# Notebook: a three-helix minibinder against a chorismate mutase domain

The target is the chorismate mutase domain-containing protein from Actinomycetota.

Target sequence: MTEAERQAKIQELRERVDEVDLELIRALSERAQIVQDLARIKFEAGVPIFDPKREEEILRRVVEQNPGPIYDSSMREIFELILHRIRDLEIQRGEFQR

Starting binder, 87 residues: SVPELEALVEHLLANFRTKRREVRRERREVEASADRDEEELAVLARMDRRLTQYIADMERLRAAIRAGEVSEEEADRMRPVLLLFAQ

Computed backbone of the complex, before any changes:
């Protein structure tokens, strides 16, 4: 394989990663919208919005359904960020997002 | 709006406090059990810590709202984020 051929294959794979990243972004946005709709229903009904046992079940299921090559512990940590960081208002840091 | 944000914060505080009481009750039951499950205790401890942090965060936000320190623009950015506590 020539240097040019190697660089072309690297670029092709990078483009495929970029395309998959767009799908990930779209899926996370859709997930957030569904969660907000659920929260609105619960809030209007006067029932609890947050359920820590449900969150633990989500994390357990994520590990169970993980096809690899990402390790189970790494996949769990990624979803913990999804569950916990997307609702971080950063108030304690003395900063408000503008 | 700020009133809408405050109502959601009050709702979440009540929710978190109720759940933390339930988690702490469950911890006591597992600790008293003859077949005490240390992994279950670790899970419940993590839930307690997370709920404690959420309560502290909501109390700080409520105080900021009551002090007039949260603008209408800020409230409109924060409220959708707090809705992400559902699953």
């Amino acid at each position: 394989m020539t240097e040019a051929e190697r660089q072309a294959k690297i670029q092709e794979l990078r483009e495929r990663v970029d395309e998959v990243d767009l799908e990930l972004i779209r899926a996370l946005s859709e997930r957030a919208q569904i969660v907000q709709d659920l929260a609105r229903i619960k809030f209007e009904a006067g029932v609890p919005i947050f359920d820590p046992k449900r969150e633990e079940e989500i994390l357990r299921r994520v590990v169970e359904q993980n096809p690899g090559p990402i390790y189970d512990s790494s996949m769990r940590e990624i979803f913990e960020l999804i569950l916990h960081r997307i609702r971080d208002l950063e108030i304690q840091r003395g900063e408000f997002q503008r | 709006s700020v009133p809408e944000l405050e109502a959601l914060v009050e709702h979440l505080l009540a929710n978190f406090r109720t759940k933390r009481r339930e988690v702490r009750r469950e911890r006591r039951e597992v600790e008293a059990s003859a077949d005490r499950d240390e992994e279950e205790l670790a899970v419940l401890a993590r839930m307690d810590r997370r709920l404690t942090q959420y309560i502290a965060d909501m109390e700080r936000l409520r105080a900021a709202i009551r002090a007039g320190e949260v603008s209408e623009e800020e409230a409109d950015r924060m409220r959708p984020v707090l809705l992400l506590f559902a699953q």

Every structure and every outcome below is computed; nobody has made or tested these binders, so all statements about binding are predictions.

## Helix 2 and the end of helix 3

Trial 1 is the substitution Q53R, on the binder's helix 2. In the parent, which is the starting design, Gln53 only brushes the target's Gln92. The variant ranks level with the parent in silico, and the parent stays. Arg53 finds no lasting contact on the target. Since the original side chain contributed little, there was probably little to lose.

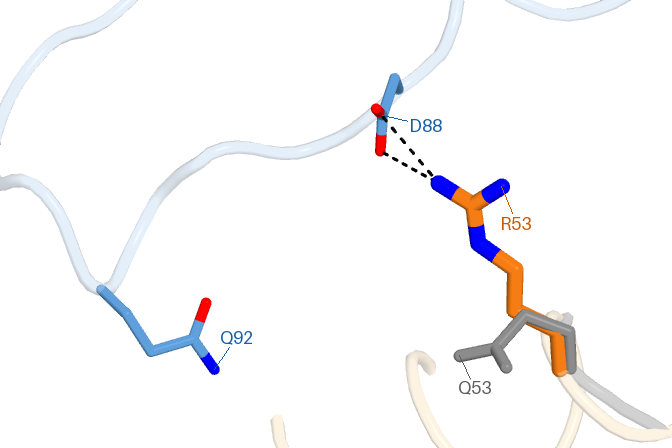
Close-up of Q53R, old side chain gray and new one orange, with the target's Asp88 and Gln92 in blue. These views use one predicted model apiece and draw its polar contacts as dashes; the text goes by what most predictions agree on, which may be fewer bonds.

Trial 2 is L84V, near the end of helix 3. Leu84 sits against the target's Ala32, Val35, Gln36 and Ile86. The variant underperforms the parent in silico and is set aside. Val84 still reaches Val35 and Gln36 but loses Ala32 and Ile86, while the backbone of the binder's Ala86 gains a hydrogen bond to the target's Lys42. The likely reason is size: valine is shorter than leucine and covers less of this greasy patch.

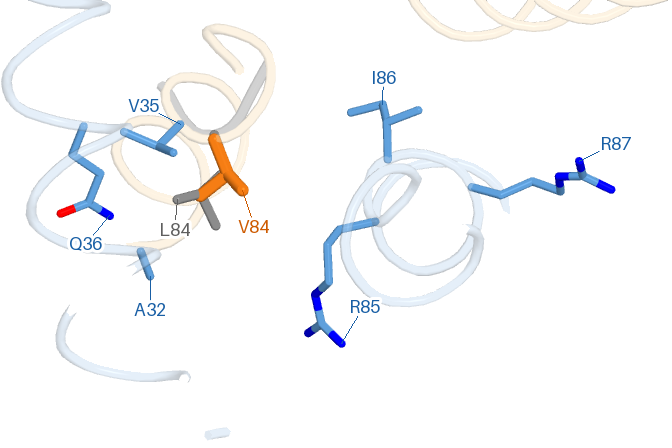
Close-up of L84V with the target's Ala32, Val35, Gln36, Arg85, Ile86 and Arg87.

Trial 3 is D57P, on helix 2. Asp57 hydrogen-bonds to the target's Gln92. Predicted binding is essentially unchanged, so the parent is kept. Pro57 cannot replace that side-chain bond and merely grazes Glu90 and Phe96. Elsewhere, the binder's Arg46 forms a salt bridge with the target's Glu56, which may offset the loss.

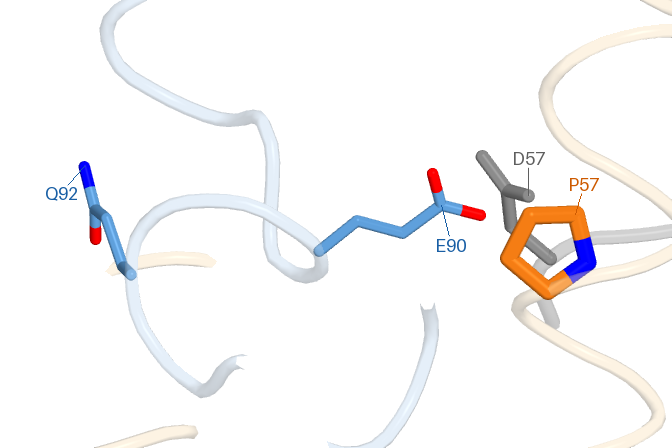
Close-up of D57P with the target's Glu90 and Gln92.

## Helix 1, helix 3 and the C-terminal tail

Trial 4 is N15I, on helix 1. Asn15 packs against the target's Pro48 and Phe50, and its side chain hydrogen-bonds to the backbone of Ile49 and Phe50. With the substitution, predicted binding is weaker, and the parent stands. Ile15 keeps the packing but has no polar group to make those bonds. Its neighbors shift too: His11 now bonds to the backbone of Ile49 instead of Val47 and leaves Gly46, Met47 leaves Pro52, and Ala86 moves onto Ile49. The lost backbone bonds are the likeliest cost.

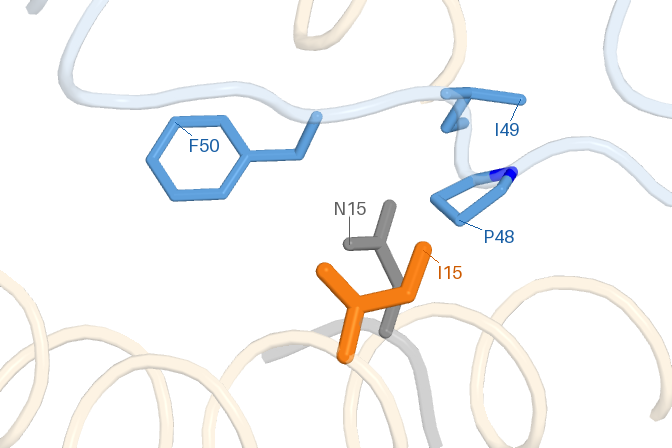
Close-up of N15I with the target's Pro48, Ile49 and Phe50.

Trial 5 is E74R, on helix 3. Glu74 has only a marginal touch on the target's Phe96. The variant and the parent come out about even, and the parent remains. Arg74 grazes Glu95 as well as Phe96. Even a full reversal of charge seems to matter little at so loose a contact.

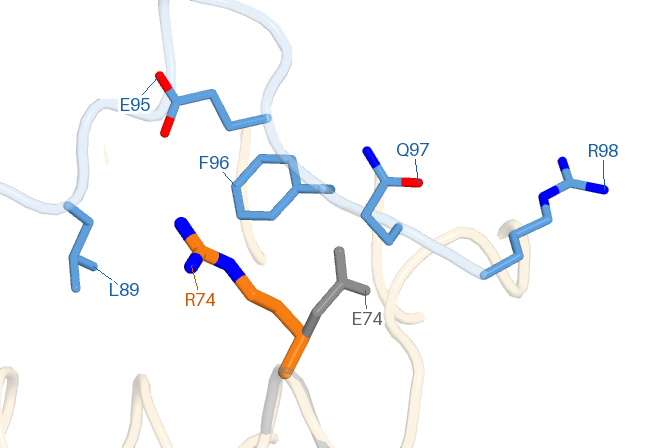
Close-up of E74R with the target's Leu89, Glu95, Phe96, Gln97 and Arg98.

Trial 6 is A86R, in the short tail after helix 3. Ala86 nestles against the target's Leu38 and Ala39. The variant falls far behind the parent in silico and is dropped. The model cannot place Arg86 with any certainty, so its contacts are unknown. A long, charged side chain probably suits this small, nonpolar site poorly.

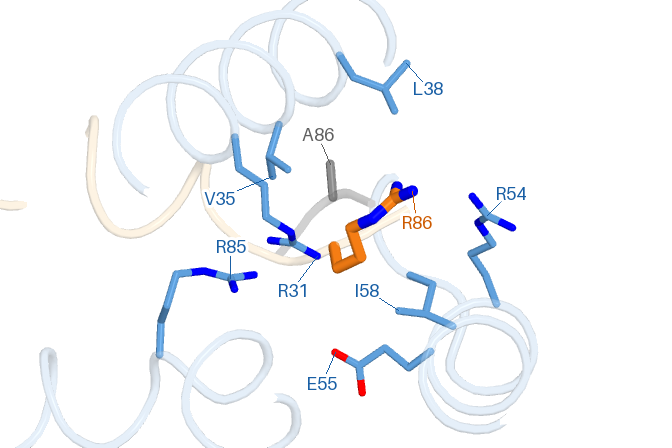
Close-up of A86R with the target's Arg31, Val35, Leu38, Arg54, Glu55, Ile58 and Arg85.

## Phe16 paired with helices 2 and 3

Trial 7 joins F16W on helix 1 with L61Q on helix 2. Phe16 packs on the target's Phe50, and Leu61 on its Ile91. Together they give weaker predicted binding than the parent, which is retained. Trp16 still covers Phe50, but Gln61 slips off Ile91 and grazes Gly94. Around them, Tyr54 gains a hydrogen bond to Asp88, Asp57 packs on Ile91, and Arg77 bonds to the backbone of Phe96; Glu26 and Met47 lose Lys53, and Val43 loses Glu56. Swapping a greasy side chain for a polar one beside Ile91 may contribute, but the pair was not tested apart.

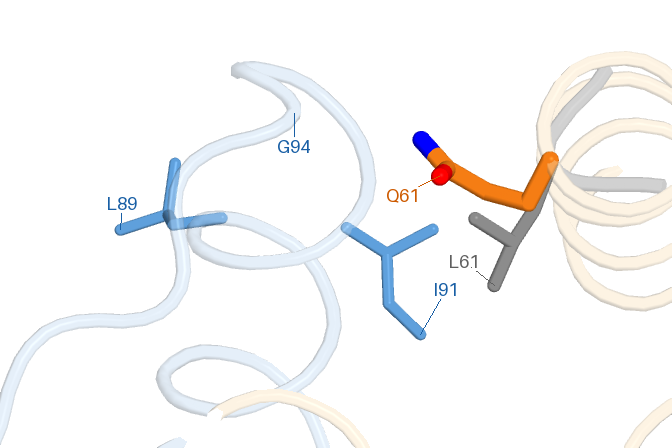
Close-up of L61Q with the target's Leu89, Ile91 and Gly94.

Trial 8 joins F16Y on helix 1 with L83E on helix 3. Phe16 again covers the target's Phe50, while Leu83 lies on Gln36, Ala39 and Arg40. The double variant underperforms the parent, so nothing is carried forward. Tyr16 keeps Phe50, and Glu83 keeps all three neighbors and adds a salt bridge with Arg40. Arg46 also pairs with Glu56, Asp57 packs on Ile91, and the backbone of Ala86 bonds to Lys42. These contacts, mostly gains, do not explain the drop, and neither substitution can be singled out.

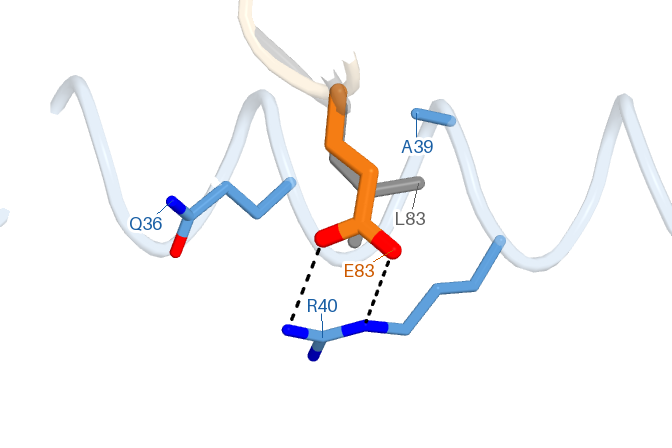
Close-up of L83E with the target's Gln36, Ala39 and Arg40.

## Helix 3 and its neighbors

Trial 9 is P80D, on helix 3. Pro80 meets the target through its backbone, which hydrogen-bonds to Gln36. The variant outperforms the parent in silico and becomes the new parent. Asp80 makes the same backbone bond to Gln36, and no other contact changes. The contacts therefore leave the gain unexplained.

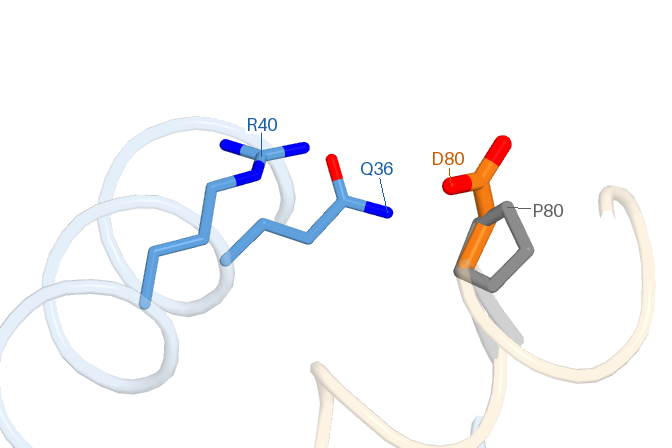
Close-up of P80D with the target's Gln36 and Arg40.

Trial 10 joins R50Q on helix 2 with A86V in the tail. Arg50 packs on and hydrogen-bonds to the target's His84; Ala86 rests on Leu38 and Ala39. Predicted binding is weaker than the parent's, and the parent is kept. Gln50 hydrogen-bonds to both Glu55 and His84 but no longer packs on His84. Val86 keeps its two neighbors and adds Ile49, and Lys19 forms a salt bridge with Asp51. The contacts give no clear reason, and the two changes cannot be separated.

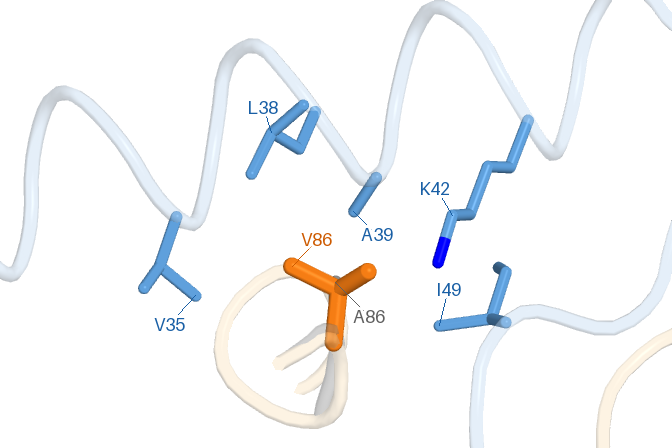
Close-up of A86V with the target's Val35, Leu38, Ala39, Lys42 and Ile49.

Trial 11 joins R79Y and V81T, both on helix 3. In the parent Arg79 has no lasting contact with the target, and Val81 packs on Arg87 and Leu89. The double variant ranks ahead of the parent in silico, and both substitutions are carried forward. Tyr79 now packs on the target's Phe43, Thr81 holds the same two neighbors as valine did, and the binder's Met78 reaches Ile91. The new aromatic contact is a plausible source of the gain, though the share owed to Thr81 is unknown.

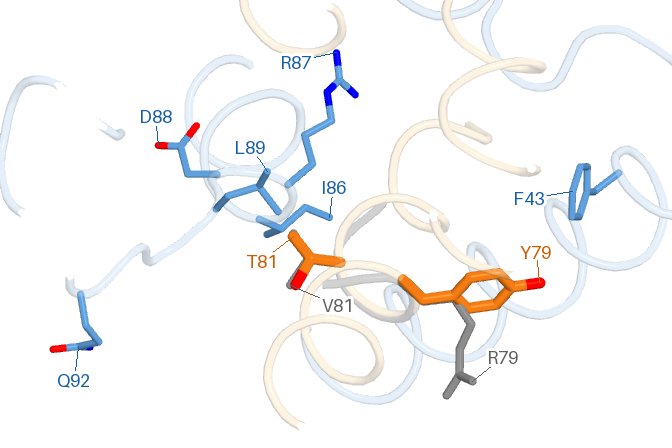
Close-up of R79Y and V81T with the target's Phe43, Ile86, Arg87, Asp88, Leu89 and Gln92.

## Helix 1 and the loop before helix 3

Trial 12 is L12I, on helix 1. Leu12 packs on the target's Ile49. The variant trails the parent in silico and is not kept. Ile12 has only a faint contact with Ile49. The two side chains are equally greasy and equal in atom count, so the difference probably lies in shape.

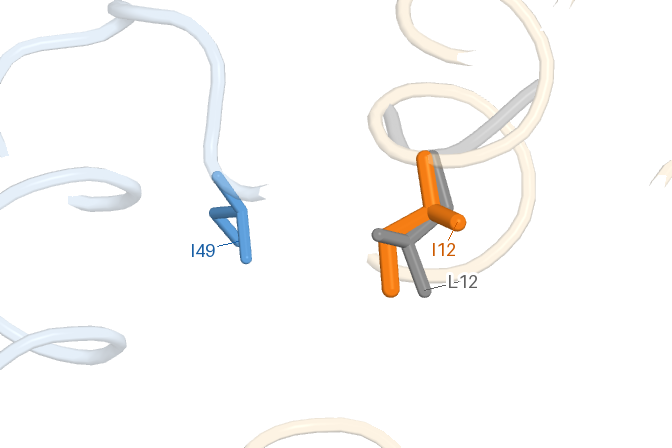
Close-up of L12I with the target's Ile49.

Trial 13 is K19E, further along helix 1. Lys19 packs on the target's Pro52. The outcome is a near tie, and the parent stays. Glu19 packs on Pro52 as well, although Glu26 and Met47 let go of Lys53 and Val43 lets go of Glu56. Pro52 carries no charge, which may be why either sign is tolerated beside it.

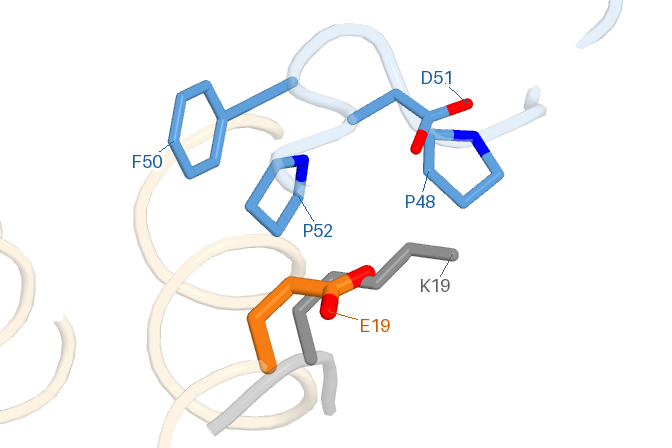
Close-up of K19E with the target's Pro48, Phe50, Asp51 and Pro52.

Trial 14 is E69A, in the loop between helices 2 and 3. Glu69 makes no lasting contact with the target. Predicted binding barely moves, and the parent is unchanged. Ala69 makes no contact either; the one shift is that Leu84 no longer packs on Arg87. A position this detached probably has little direct influence.

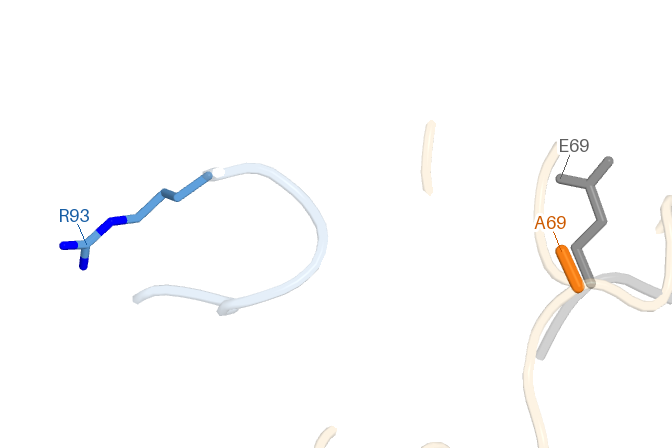
Close-up of E69A with the target's Arg93.

Trial 15 is L8E, near the start of helix 1. Leu8 packs on the target's Phe43. The variant ranks far below the parent in silico and is rejected. Glu8 hardly meets Phe43, Tyr79 loses its own hold on that ring, and His11 leaves Gly46. A charged side chain is likely a poor partner for a greasy aromatic one.

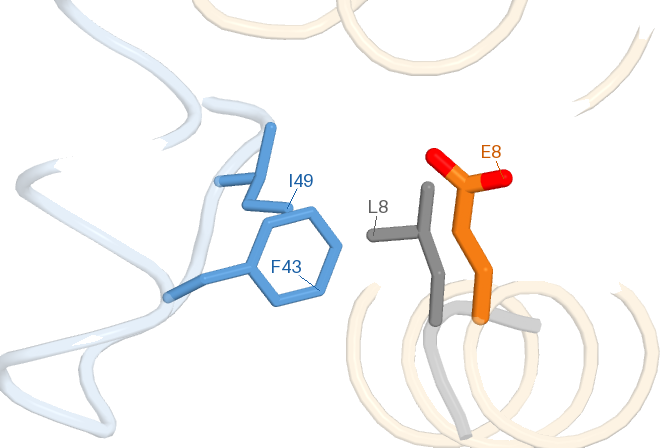
Close-up of L8E with the target's Phe43 and Ile49.

Trial 16 is E26K, toward the far end of helix 1. Glu26 forms a salt bridge with the target's Lys53. Predicted binding weakens, and the parent remains. Lys26 makes no lasting contact, Met47 leaves Lys53, and Leu84 leaves Arg87. Trial 13 also lost this salt bridge yet tied with its parent, so the likelier problem is the new positive charge facing Lys53.

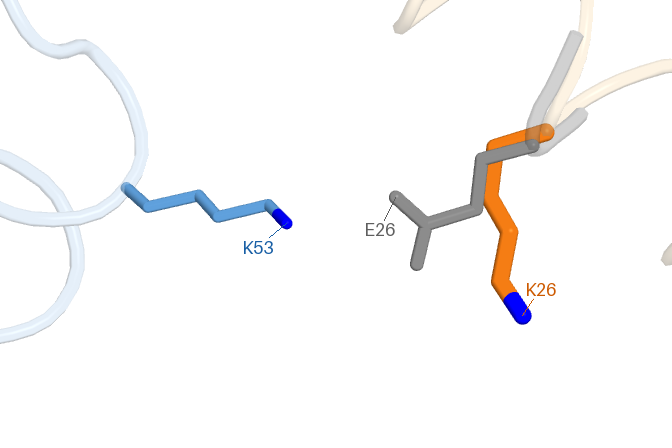
Close-up of E26K with the target's Lys53.

## The last residue and Phe16

Trial 17 is Q87N, at the binder's final residue. In the parent Gln87 hydrogen-bonds to the target's Arg31 and Glu55, packs on Val35, Glu55, Ile58 and Leu83, and bonds through its backbone to Arg54. The variant outperforms the parent in silico and becomes the new parent. Asn87 gives up the Arg31 and Glu55 bonds and that packing. It keeps the backbone bond to Arg54, packs on Arg54, pairs backbone to backbone with Ile49, and uses its side chain to bond the backbone of Asp51. Lys19 gains a salt bridge with Asp51, Ala86 packs on Val35, and Leu84 trades packing on Val35 and Arg87 for a backbone bond to Arg87. The new bonds to the target's loop may account for the gain.

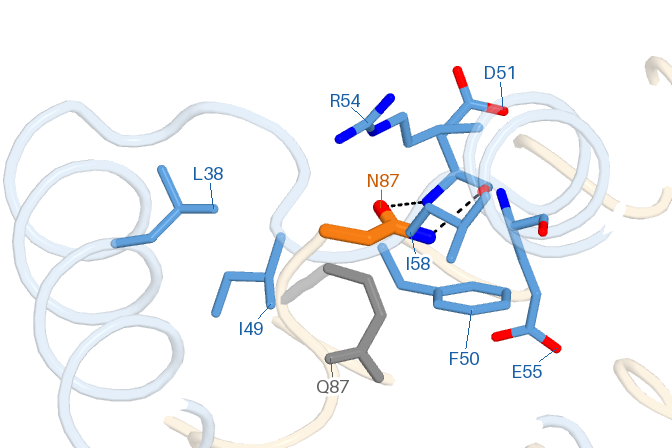
Close-up of Q87N with the target's Leu38, Ile49, Phe50, Asp51, Arg54, Glu55 and Ile58.

Trial 18 is F16D, on helix 1. Phe16 packs on the target's Phe50. The variant drops far below the parent in silico and is discarded. Asp16 scarcely meets Phe50, Asn15 loses Phe50 packing and its bond to the Ile49 backbone, and Lys19 no longer packs on Asp51. Arg50 does pack on Glu55, but Asp57 and Arg60 come near the like charges of Glu90 and Arg93. A small, charged side chain probably cannot replace an aromatic one against Phe50.

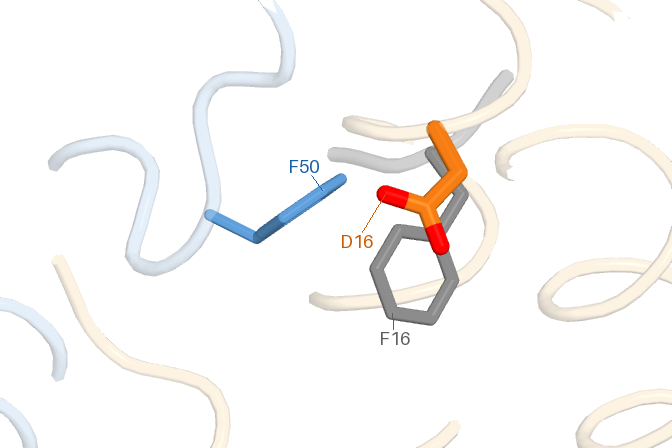
Close-up of F16D with the target's Phe50.

## The assembled interface

The best design overall is the parent left after trial 18. It carries R79Y, P80D, V81T and Q87N, and it ranks far ahead of the starting design in silico.

Final sequence: SVPELEALVEHLLANFRTKRREVRRERREVEASADRDEEELAVLARMDRRLTQYIADMERLRAAIRAGEVSEEEADRMYDTLLLFAN

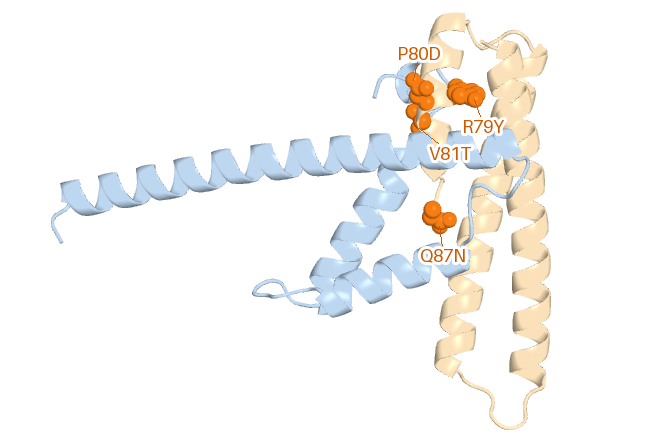
The whole final complex, target pale blue and binder pale orange, with the side chains that differ from the start as orange spheres.

## What this target wants from a binder

The predictions favor a greasy face on helix 1: leucine at 8 against the target's Phe43, leucine rather than isoleucine at 12 against Ile49, and an aromatic at 16 against Phe50. Phenylalanine is the safest choice at 16, since tryptophan and tyrosine were tried only alongside other changes. Amid that face, position 15 favors asparagine, whose side chain can bond to the target's loop backbone. Position 26 favors an acid facing Lys53, while 19 accepts either charge.

On helix 3, leucine at 84 fills its patch better than valine. Tyrosine at 79 with threonine at 81 is favored as a pair, and aspartate at 80 is favored for reasons the contacts do not show. In the tail, 86 favors small alanine and 87 favors asparagine.

The predictions warn most strongly against acids at 8 and 16 and arginine at 86, and more mildly against a positive charge at 26. The single changes tried at 53, 57, 69 and 74 made little difference, so these positions look like less promising places to seek gains.